Biochemist: The binder covers a largely helical surface of its target, a SiaC family regulatory phosphoprotein domain-containing protein from Bacteroidota.

Target sequence: MSKFLLLESKNSPRICFDPNNNDFEISGRSFPENAERFYEGALDWINNYTAESDSKIEVNFMLQYVSSSSVICVLQILKAFEDLKGRGGDVSIHWKHQSDDEDILATGEDLASLTNLDFEYSTF

Starting nanobody: QVQLVETGGGLVQPGGSLRLSCTASGFTDDSDVMTWYRQAPGKQRELVAVISEGGNFINYTDSVRGRFTISRDNTKNMVYLQMNSLKPEDTAVYYCNVLGRSSWGQGTQVTVSS

Folding the sequences together gives this model.
Amino acid sequence: MSKFLLLESKNSPRICFDPNNNDFEISGRSFPENAERFYEGALDWINNYTAESDSKIEVNFMLQYVSSSSVICVLQILKAFEDLKGRGGDVSIHWKHQSDDEDILATGEDLASLTNLDFEYSTF
Amino acid sequence: QVQLVETGGGLVQPGGSLRLSCTASGFTDDSDVMTWYRQAPGKQRELVAVISEGGNFINYTDSVRGRFTISRDNTKNMVYLQMNSLKPEDTAVYYCNVLGRSSWGQGTQVTVSS
């Protein structure tokens, strides 16, 4: 399946889903004017993706800012990866936050509580 | 600054119902995703339900799905949690907040006991 790539912009994160290089990342600042429209393509990609047997996917979130409407879309992204895990993928989440950003850490912990995905936390 | 006041808690028998209310003031645009959390004695606070500003996206933890309903009335700056089929394990202090914020109000006590 072809990779999914959106380049970072002023108000939108970089999104890369590249199974051939095992590179799954959402990074930057997320406050797009219409978060549902921005994240739609990424959600569609995950929903159509079929993981290979024995594949291990670590999805890296490296967000410096996330608006409330973006958080809802990130939850939908996480739910889509949870469904992928249910279809036979081995999926985990690496949630990174700036060391002094308690709100980004708290956001990751809240989102984790709404899924059955394994979260690992670190700083950047 | 956002100020949040939770009301509607009380003592109820198993199988009973309660409706919690959250009055929010001082909102900015980034307060458009509202949540309910709960904290049982000796346990960590857990997220229970979320609702988007428009009400078109709603999610729950598995333990309350089908029993609890989150709703909001933006004309009154109110968020609600309708709790049906209550169980003793639902006993907790319930808080409303904006998703991802680390500041909390006083909460409202819900006790489910026979």

Structural biologist: Numbering is sequential along each chain, not by antibody convention. The nanobody's CDR loops and framework meet a hydrophobic patch of target Val71, Ile72, Leu75 and Leu114, beside the acidic Asp110. All structures and outcomes here come from computation, not experiment.

Biochemist: With the starting nanobody as the running best, do Asp32→Asn, Val50→Arg, Leu99→Ile and Arg101→His together improve recognition of the target?

Structural biologist: No, predicted recognition worsens, and no reliable pose emerges. Binder Val50 originally rests on target Leu114, and binder Leu99 on target Val71 and Asp110. A charged arginine may suit that leucine poorly, but no mutation is isolated.

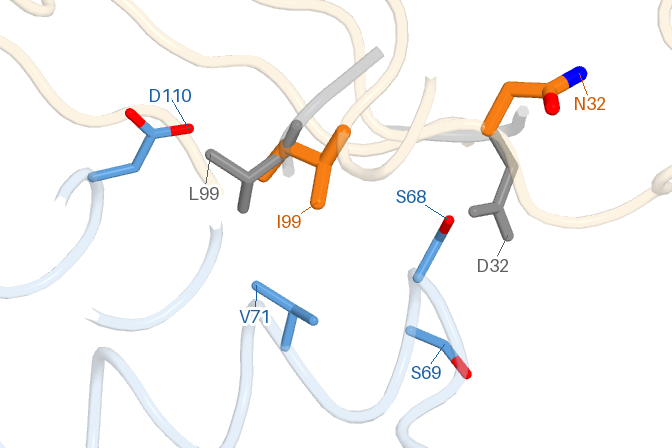
Binder Leu99→Ile and Asp32→Asn are overlaid on the earlier pose near target Ser68, Val71 and Asp110, with old side chains gray, new ones orange and target residues blue. Only one of the repeated predictions is pictured each time, with dashes for its possible hydrogen bonds; the text counts only contacts that most of the models share.

Biochemist: How does the variant with Asp30→Gly, Phe57→Asn, Leu99→Glu and Gly100→Ala rank against the running best?

Structural biologist: Below it in predicted binding, with its placement uncertain. It removes the binder's Phe57 ring from target Ile72, Leu75 and Gln76, and would put a negative charge beside target Asp110. Either could hurt.

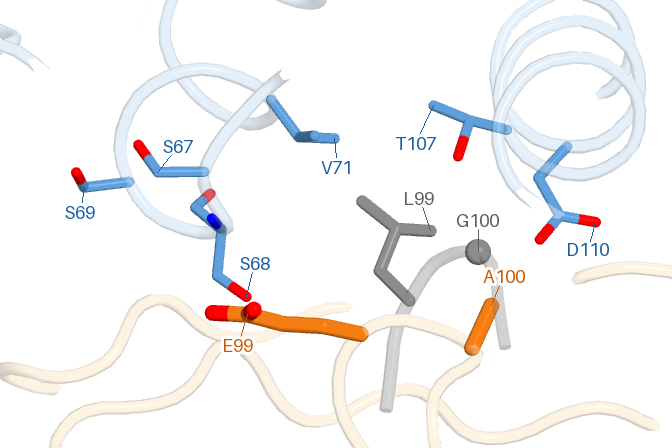
Binder Leu99→Glu and Gly100→Ala are overlaid on the earlier pose near target Val71, Thr107 and Asp110.

Biochemist: Do Asp30→Trp, Ser31→Ile, Val33→Ile and Phe57→Arg sacrifice binding strength?

Structural biologist: Yes, predicted strength falls, and the pose is unresolved. Binder Val33 originally meets target Ser68 and Ile72, while positions 30 and 31 make little contact. One suspect is the charge replacing binder Phe57 over hydrophobic surface.

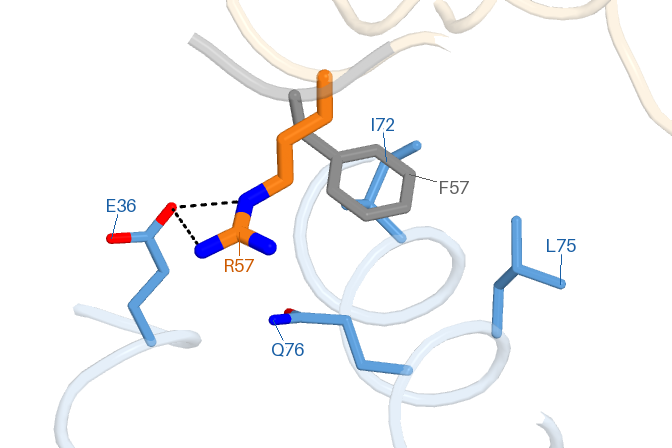
Binder Phe57→Arg is shown with target Ile72, Leu75 and Gln76.

Biochemist: Is recognition better with Ser31→Gly, Asp32→Glu, Phe57→Gln and Leu99→Arg?

Structural biologist: No, it is predicted to be worse, with no dependable pose. Arginine could in principle pair with target Asp110, but binder positions 57 and 99 both give up hydrophobic side chains that cover the patch.

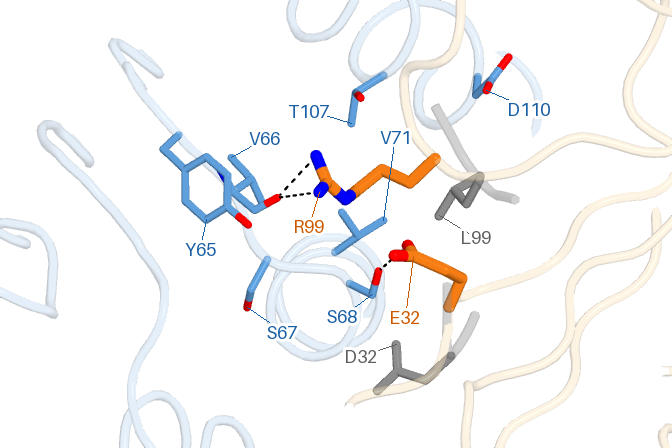
Binder Leu99→Arg and Asp32→Glu are shown with target Ser68, Val71 and Asp110.

Biochemist: Where does Ser31→Thr with Phe57→Trp rank?

Structural biologist: About level in predicted binding, so neither is kept. Binder Trp57 still covers target Ile72 and Leu75 but loses Gln76. Binder Thr31 gives up a faint touch on target Ser68, and binder Ser102 gains contact with target Glu102. The larger ring brings no evident benefit.

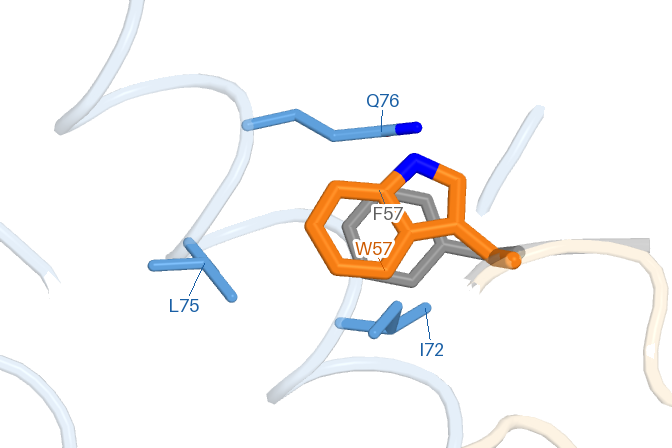
Binder Phe57→Trp is shown with target Ile72, Leu75 and Gln76.

Biochemist: Do Val50→Met, Ser52→Leu, Phe57→Gln and Leu99→Val cost binding strength?

Structural biologist: Yes, weaker binding is expected, and the nanobody cannot be placed reliably. The original binder residues all touch the patch, including Ser52 on target Ile72. Changing them together may spoil the fit, but the cause is unresolved.

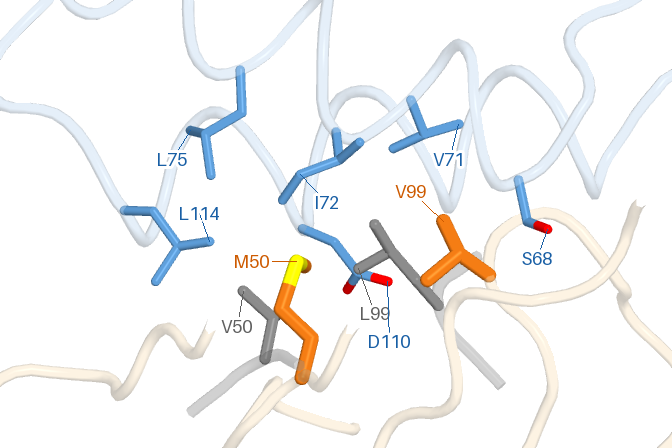
Binder Leu99→Val and Val50→Met are shown with target Val71, Asp110 and Leu114.

Biochemist: Does Phe57→Leu alone improve recognition?

Structural biologist: No, predicted recognition is essentially unaffected, and binder Phe57 stays. Leucine holds target Ile72 while letting go of Leu75 and Gln76, suggesting that a sizeable hydrophobic side chain suffices here without a ring.

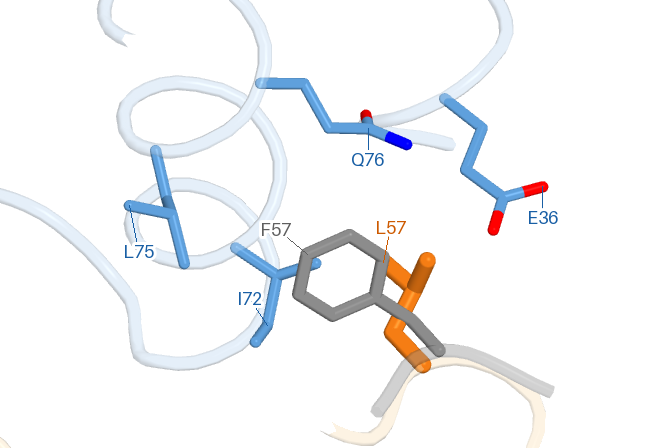
Binder Phe57→Leu is shown with target Ile72, Leu75 and Gln76.

Biochemist: How should Gly100→Tyr be ranked?

Structural biologist: Roughly level with the running best in the predictions, so it is not adopted. Binder Gly100 makes a backbone hydrogen bond to target Asp110. Tyrosine loses that bond but lies against target Val66 and Ser67, which may compensate.

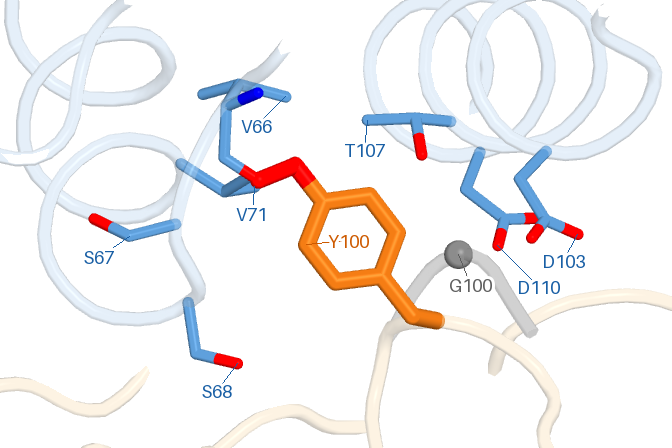
Binder Gly100→Tyr is shown with target Val66, Ser67 and Asp110.

Biochemist: Do Gly55→Phe and Leu99→Phe sacrifice strength?

Structural biologist: No, predicted strength improves greatly, and this becomes the running best. In CDR2, binder position 55 goes from no stable contact to lying on target Ser69 and Ile72. In CDR3, binder Phe99 keeps target Val71 and Asp110 and also reaches Leu111 and Leu114. The binder's Asp29 backbone gains a hydrogen bond to target Ser68, and its Ser102 meets target Glu102. Both rings plausibly bury more hydrophobic surface, though their contributions are not separated.

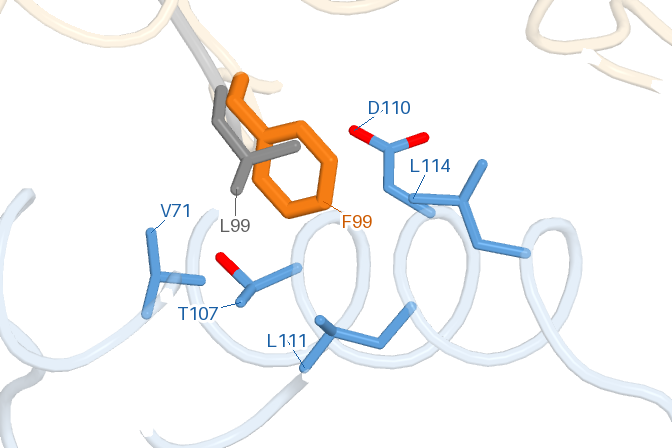
Binder Leu99→Phe is shown with target Val71, Asp110, Leu111 and Leu114.

Biochemist: Does Ser52→Gly confer improved recognition on that design?

Structural biologist: No, modelled recognition worsens. Neither residue makes lasting target contact here, while the hydrogen bond to target Ser68 passes from binder Asp29 to Asp32. The contacts do not explain the loss; glycine might loosen CDR2.

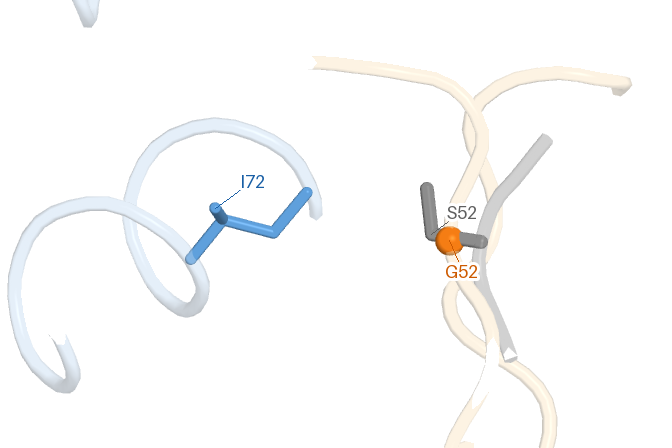
Binder Ser52→Gly is shown with target Ile72.

Biochemist: Where does Glu53→Ser with Phe99→Leu rank?

Structural biologist: Far below the running best in predicted binding. Binder position 53 has no stable contact either way, whereas Leu99 only grazes target Val71 and Thr107. Binder Phe55 also leaves target Ser69 and Ile72, and binder Asp29 loses its hydrogen bond. I infer that the ring at 99 helps seat the other loops.

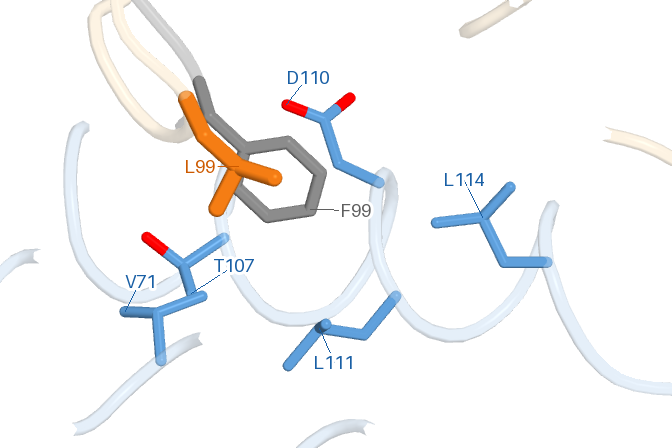
Binder Phe99→Leu is shown with target Val71, Thr107, Leu111 and Leu114.

Biochemist: Is strength sacrificed with Asp32→Gly, Val50→Tyr, Phe99→Leu and Ser102→Ala?

Structural biologist: Yes, heavily in the predictions, and no trustworthy pose remains. Besides removing the Phe99 ring, this crowds the binder position facing target Leu114 and deletes the hydroxyl of binder Ser102, a residue that hydrogen-bonds to target Asp103. Any of these could contribute.

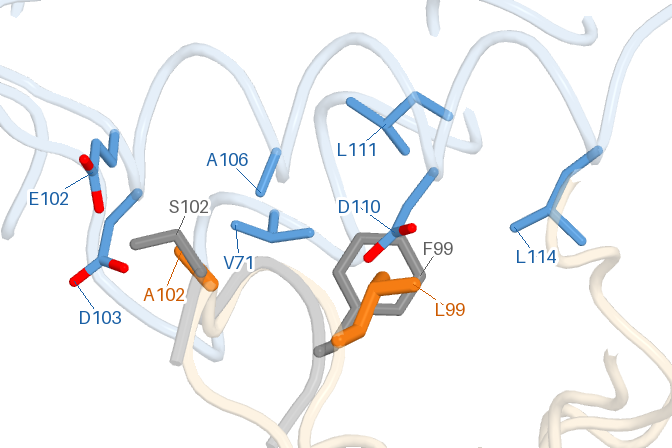
Binder Phe99→Leu and Ser102→Ala are shown with target Val71, Asp103, Leu111 and Leu114.

Biochemist: Does Asn59→Phe improve recognition?

Structural biologist: Yes, predicted recognition improves, and the mutation joins the running best. Binder position 59 sits against target Leu114 before and after. The partner is unchanged, but a nonpolar ring probably suits leucine better than an amide that needs hydrogen bonds.

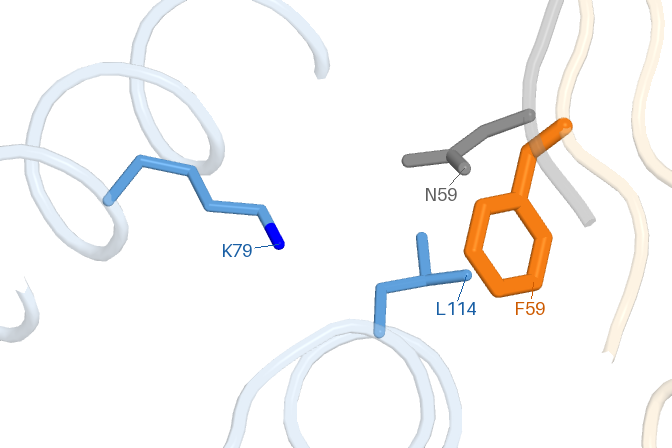
Binder Asn59→Phe is shown with target Lys79 and Leu114.

Biochemist: How do Ser31→Thr, Val33→Ile, Glu53→Val and Phe57→Tyr rank together?

Structural biologist: Above the running best in predicted binding, so all are carried forward. Binder Ile33 stays on target Ile72, Tyr57 keeps target Leu75 but leaves Ile72, and binder Thr31 and Val53 make no lasting contact. Binder Phe55 adds target Ser68, binder Leu47 shifts from target Asp110 to Ser113, and binder Asp30 loses hydrogen bonds to target Tyr65 and Ser68. The interface seems to resettle, with no single mutation clearly responsible.

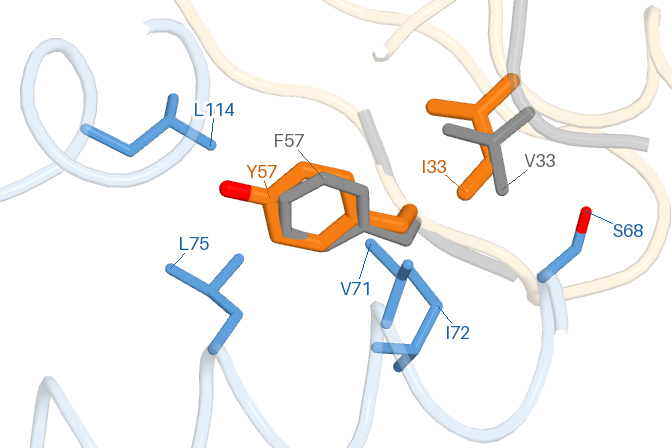
Binder Val33→Ile and Phe57→Tyr are shown with target Val71, Ile72 and Leu75.

Biochemist: Does Gly100→Asn sacrifice strength?

Structural biologist: Yes, predicted strength drops sharply, and the pose becomes uncertain. Asparagine may disturb the binder backbone that hydrogen-bonds to target Asp110. Tyrosine is tolerated here in the starting design, so size alone is an unlikely explanation; substitute contacts or the surrounding design may matter.

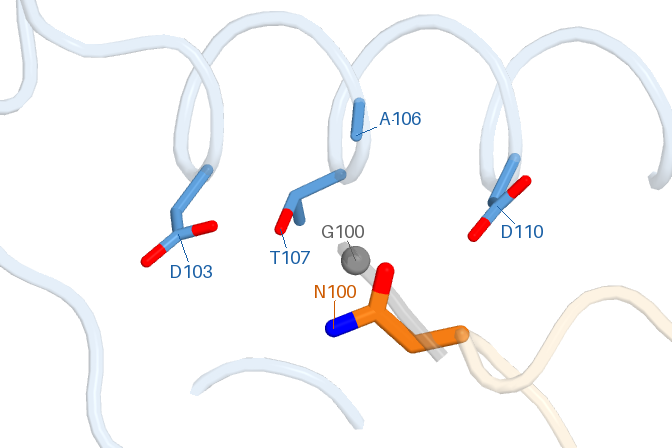
Binder Gly100→Asn is shown with target Asp103, Thr107 and Asp110.

Biochemist: Is recognition improved by Tyr57→Val?

Structural biologist: No, it is predicted to be far worse. Binder Val57 loses target Leu75 and only brushes Ile72. Binder Ile33 gains target Val71, but binder Leu47 leaves target Ser113. Valine is probably too short, since the longer leucine holds Ile72 properly in the starting design.

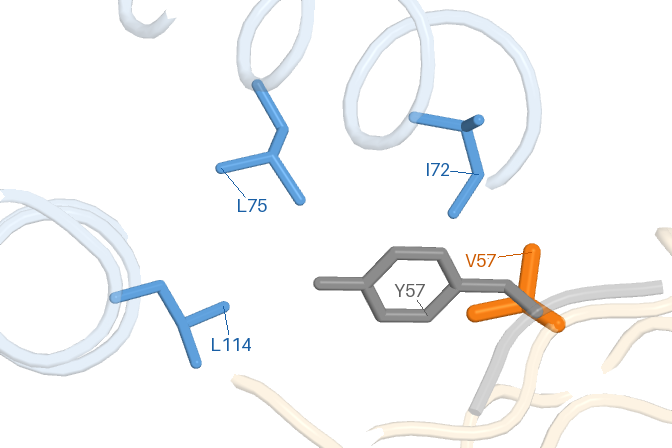
Binder Tyr57→Val is shown with target Ile72, Leu75 and Leu114.

Biochemist: Where does the variant with Val50→Gly, Phe55→Leu, Phe99→Leu and Arg101→Phe rank?

Structural biologist: Far below the running best in modelled binding. Binder Leu55 preserves the contacts with target Ser68, Ser69 and Ile72, but binder Leu99 loses target Leu111 and Leu114 and only skims Val71, Thr107 and Asp110. Binder positions 50 and 101 have little contact to lose, and Ile33 and Leu47 shift partners. Position 99 is the likeliest cause, though it is not isolated.

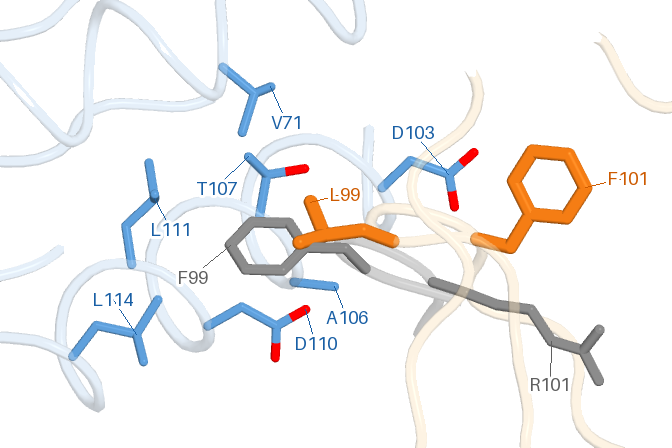
Binder Phe99→Leu and Arg101→Phe are shown with target Val71, Asp103, Leu111 and Leu114.

Biochemist: Do Asp32→His and Phe55→Tyr cost strength?

Structural biologist: Yes, the predicted loss is large. Binder position 32 stays on target Ser68 and binder Ile33 gains target Val71, but binder Tyr55 comes away from target Ser68, Ser69 and Ile72. The added hydroxyl may be hard to accommodate, although histidine could share the blame.

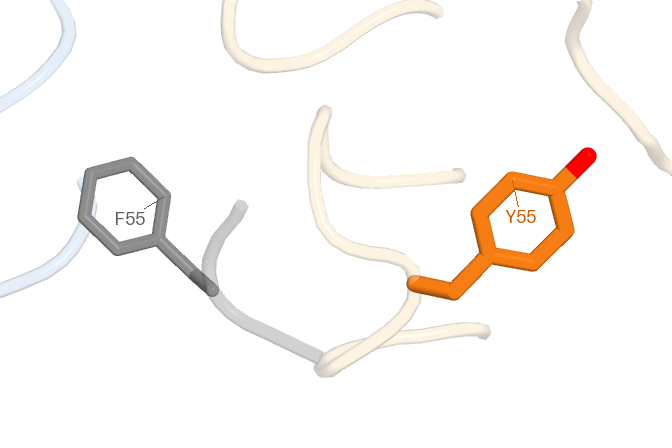
Binder Phe55→Tyr is shown with the old binder overlaid on the new pose and no target residue close enough to draw.

Biochemist: Which design is best overall?

Structural biologist: The one carrying Ser31→Thr, Val33→Ile, Glu53→Val, Gly55→Phe, Phe57→Tyr, Asn59→Phe and Leu99→Phe. Its predicted binding is far better than the start's, and its interface is modelled with confidence.

Final nanobody: QVQLVETGGGLVQPGGSLRLSCTASGFTDDTDIMTWYRQAPGKQRELVAVISVGFNYIFYTDSVRGRFTISRDNTKNMVYLQMNSLKPEDTAVYYCNVFGRSSWGQGTQVTVSS

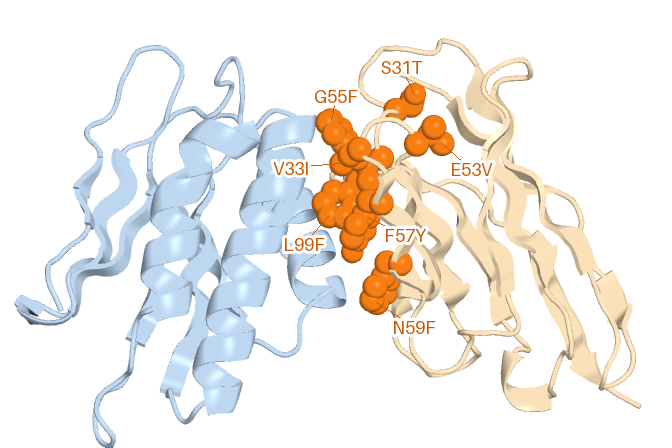
The whole final complex is shown with the target pale blue, the binder pale orange and side chains differing from the start as orange spheres.

Biochemist: So what does this target want from a binder?

Structural biologist: The predictions favor broad hydrophobic cover, largely from aromatic rings. They favor binder Phe99 across target Val71, Leu111 and Leu114, Phe55 on target Ser68, Ser69 and Ile72, and Phe59 on target Leu114. Binder position 57 suits a large, mostly nonpolar side chain near target Ile72 and Leu75, with binder Ile33 covering Ile72 alongside it. The favored design also keeps hydrogen bonds from binder Tyr37 and the Gly100 backbone to target Asp110, and from binder Ser102 to target Asp103.

In the binder, the predictions disfavor glycine at 52, valine at 57 and asparagine at 100. Less certainly, because these occur only in combinations, they argue against tyrosine at 55, a return to leucine at 99, and charged or amide side chains at 57 or charged ones at 99.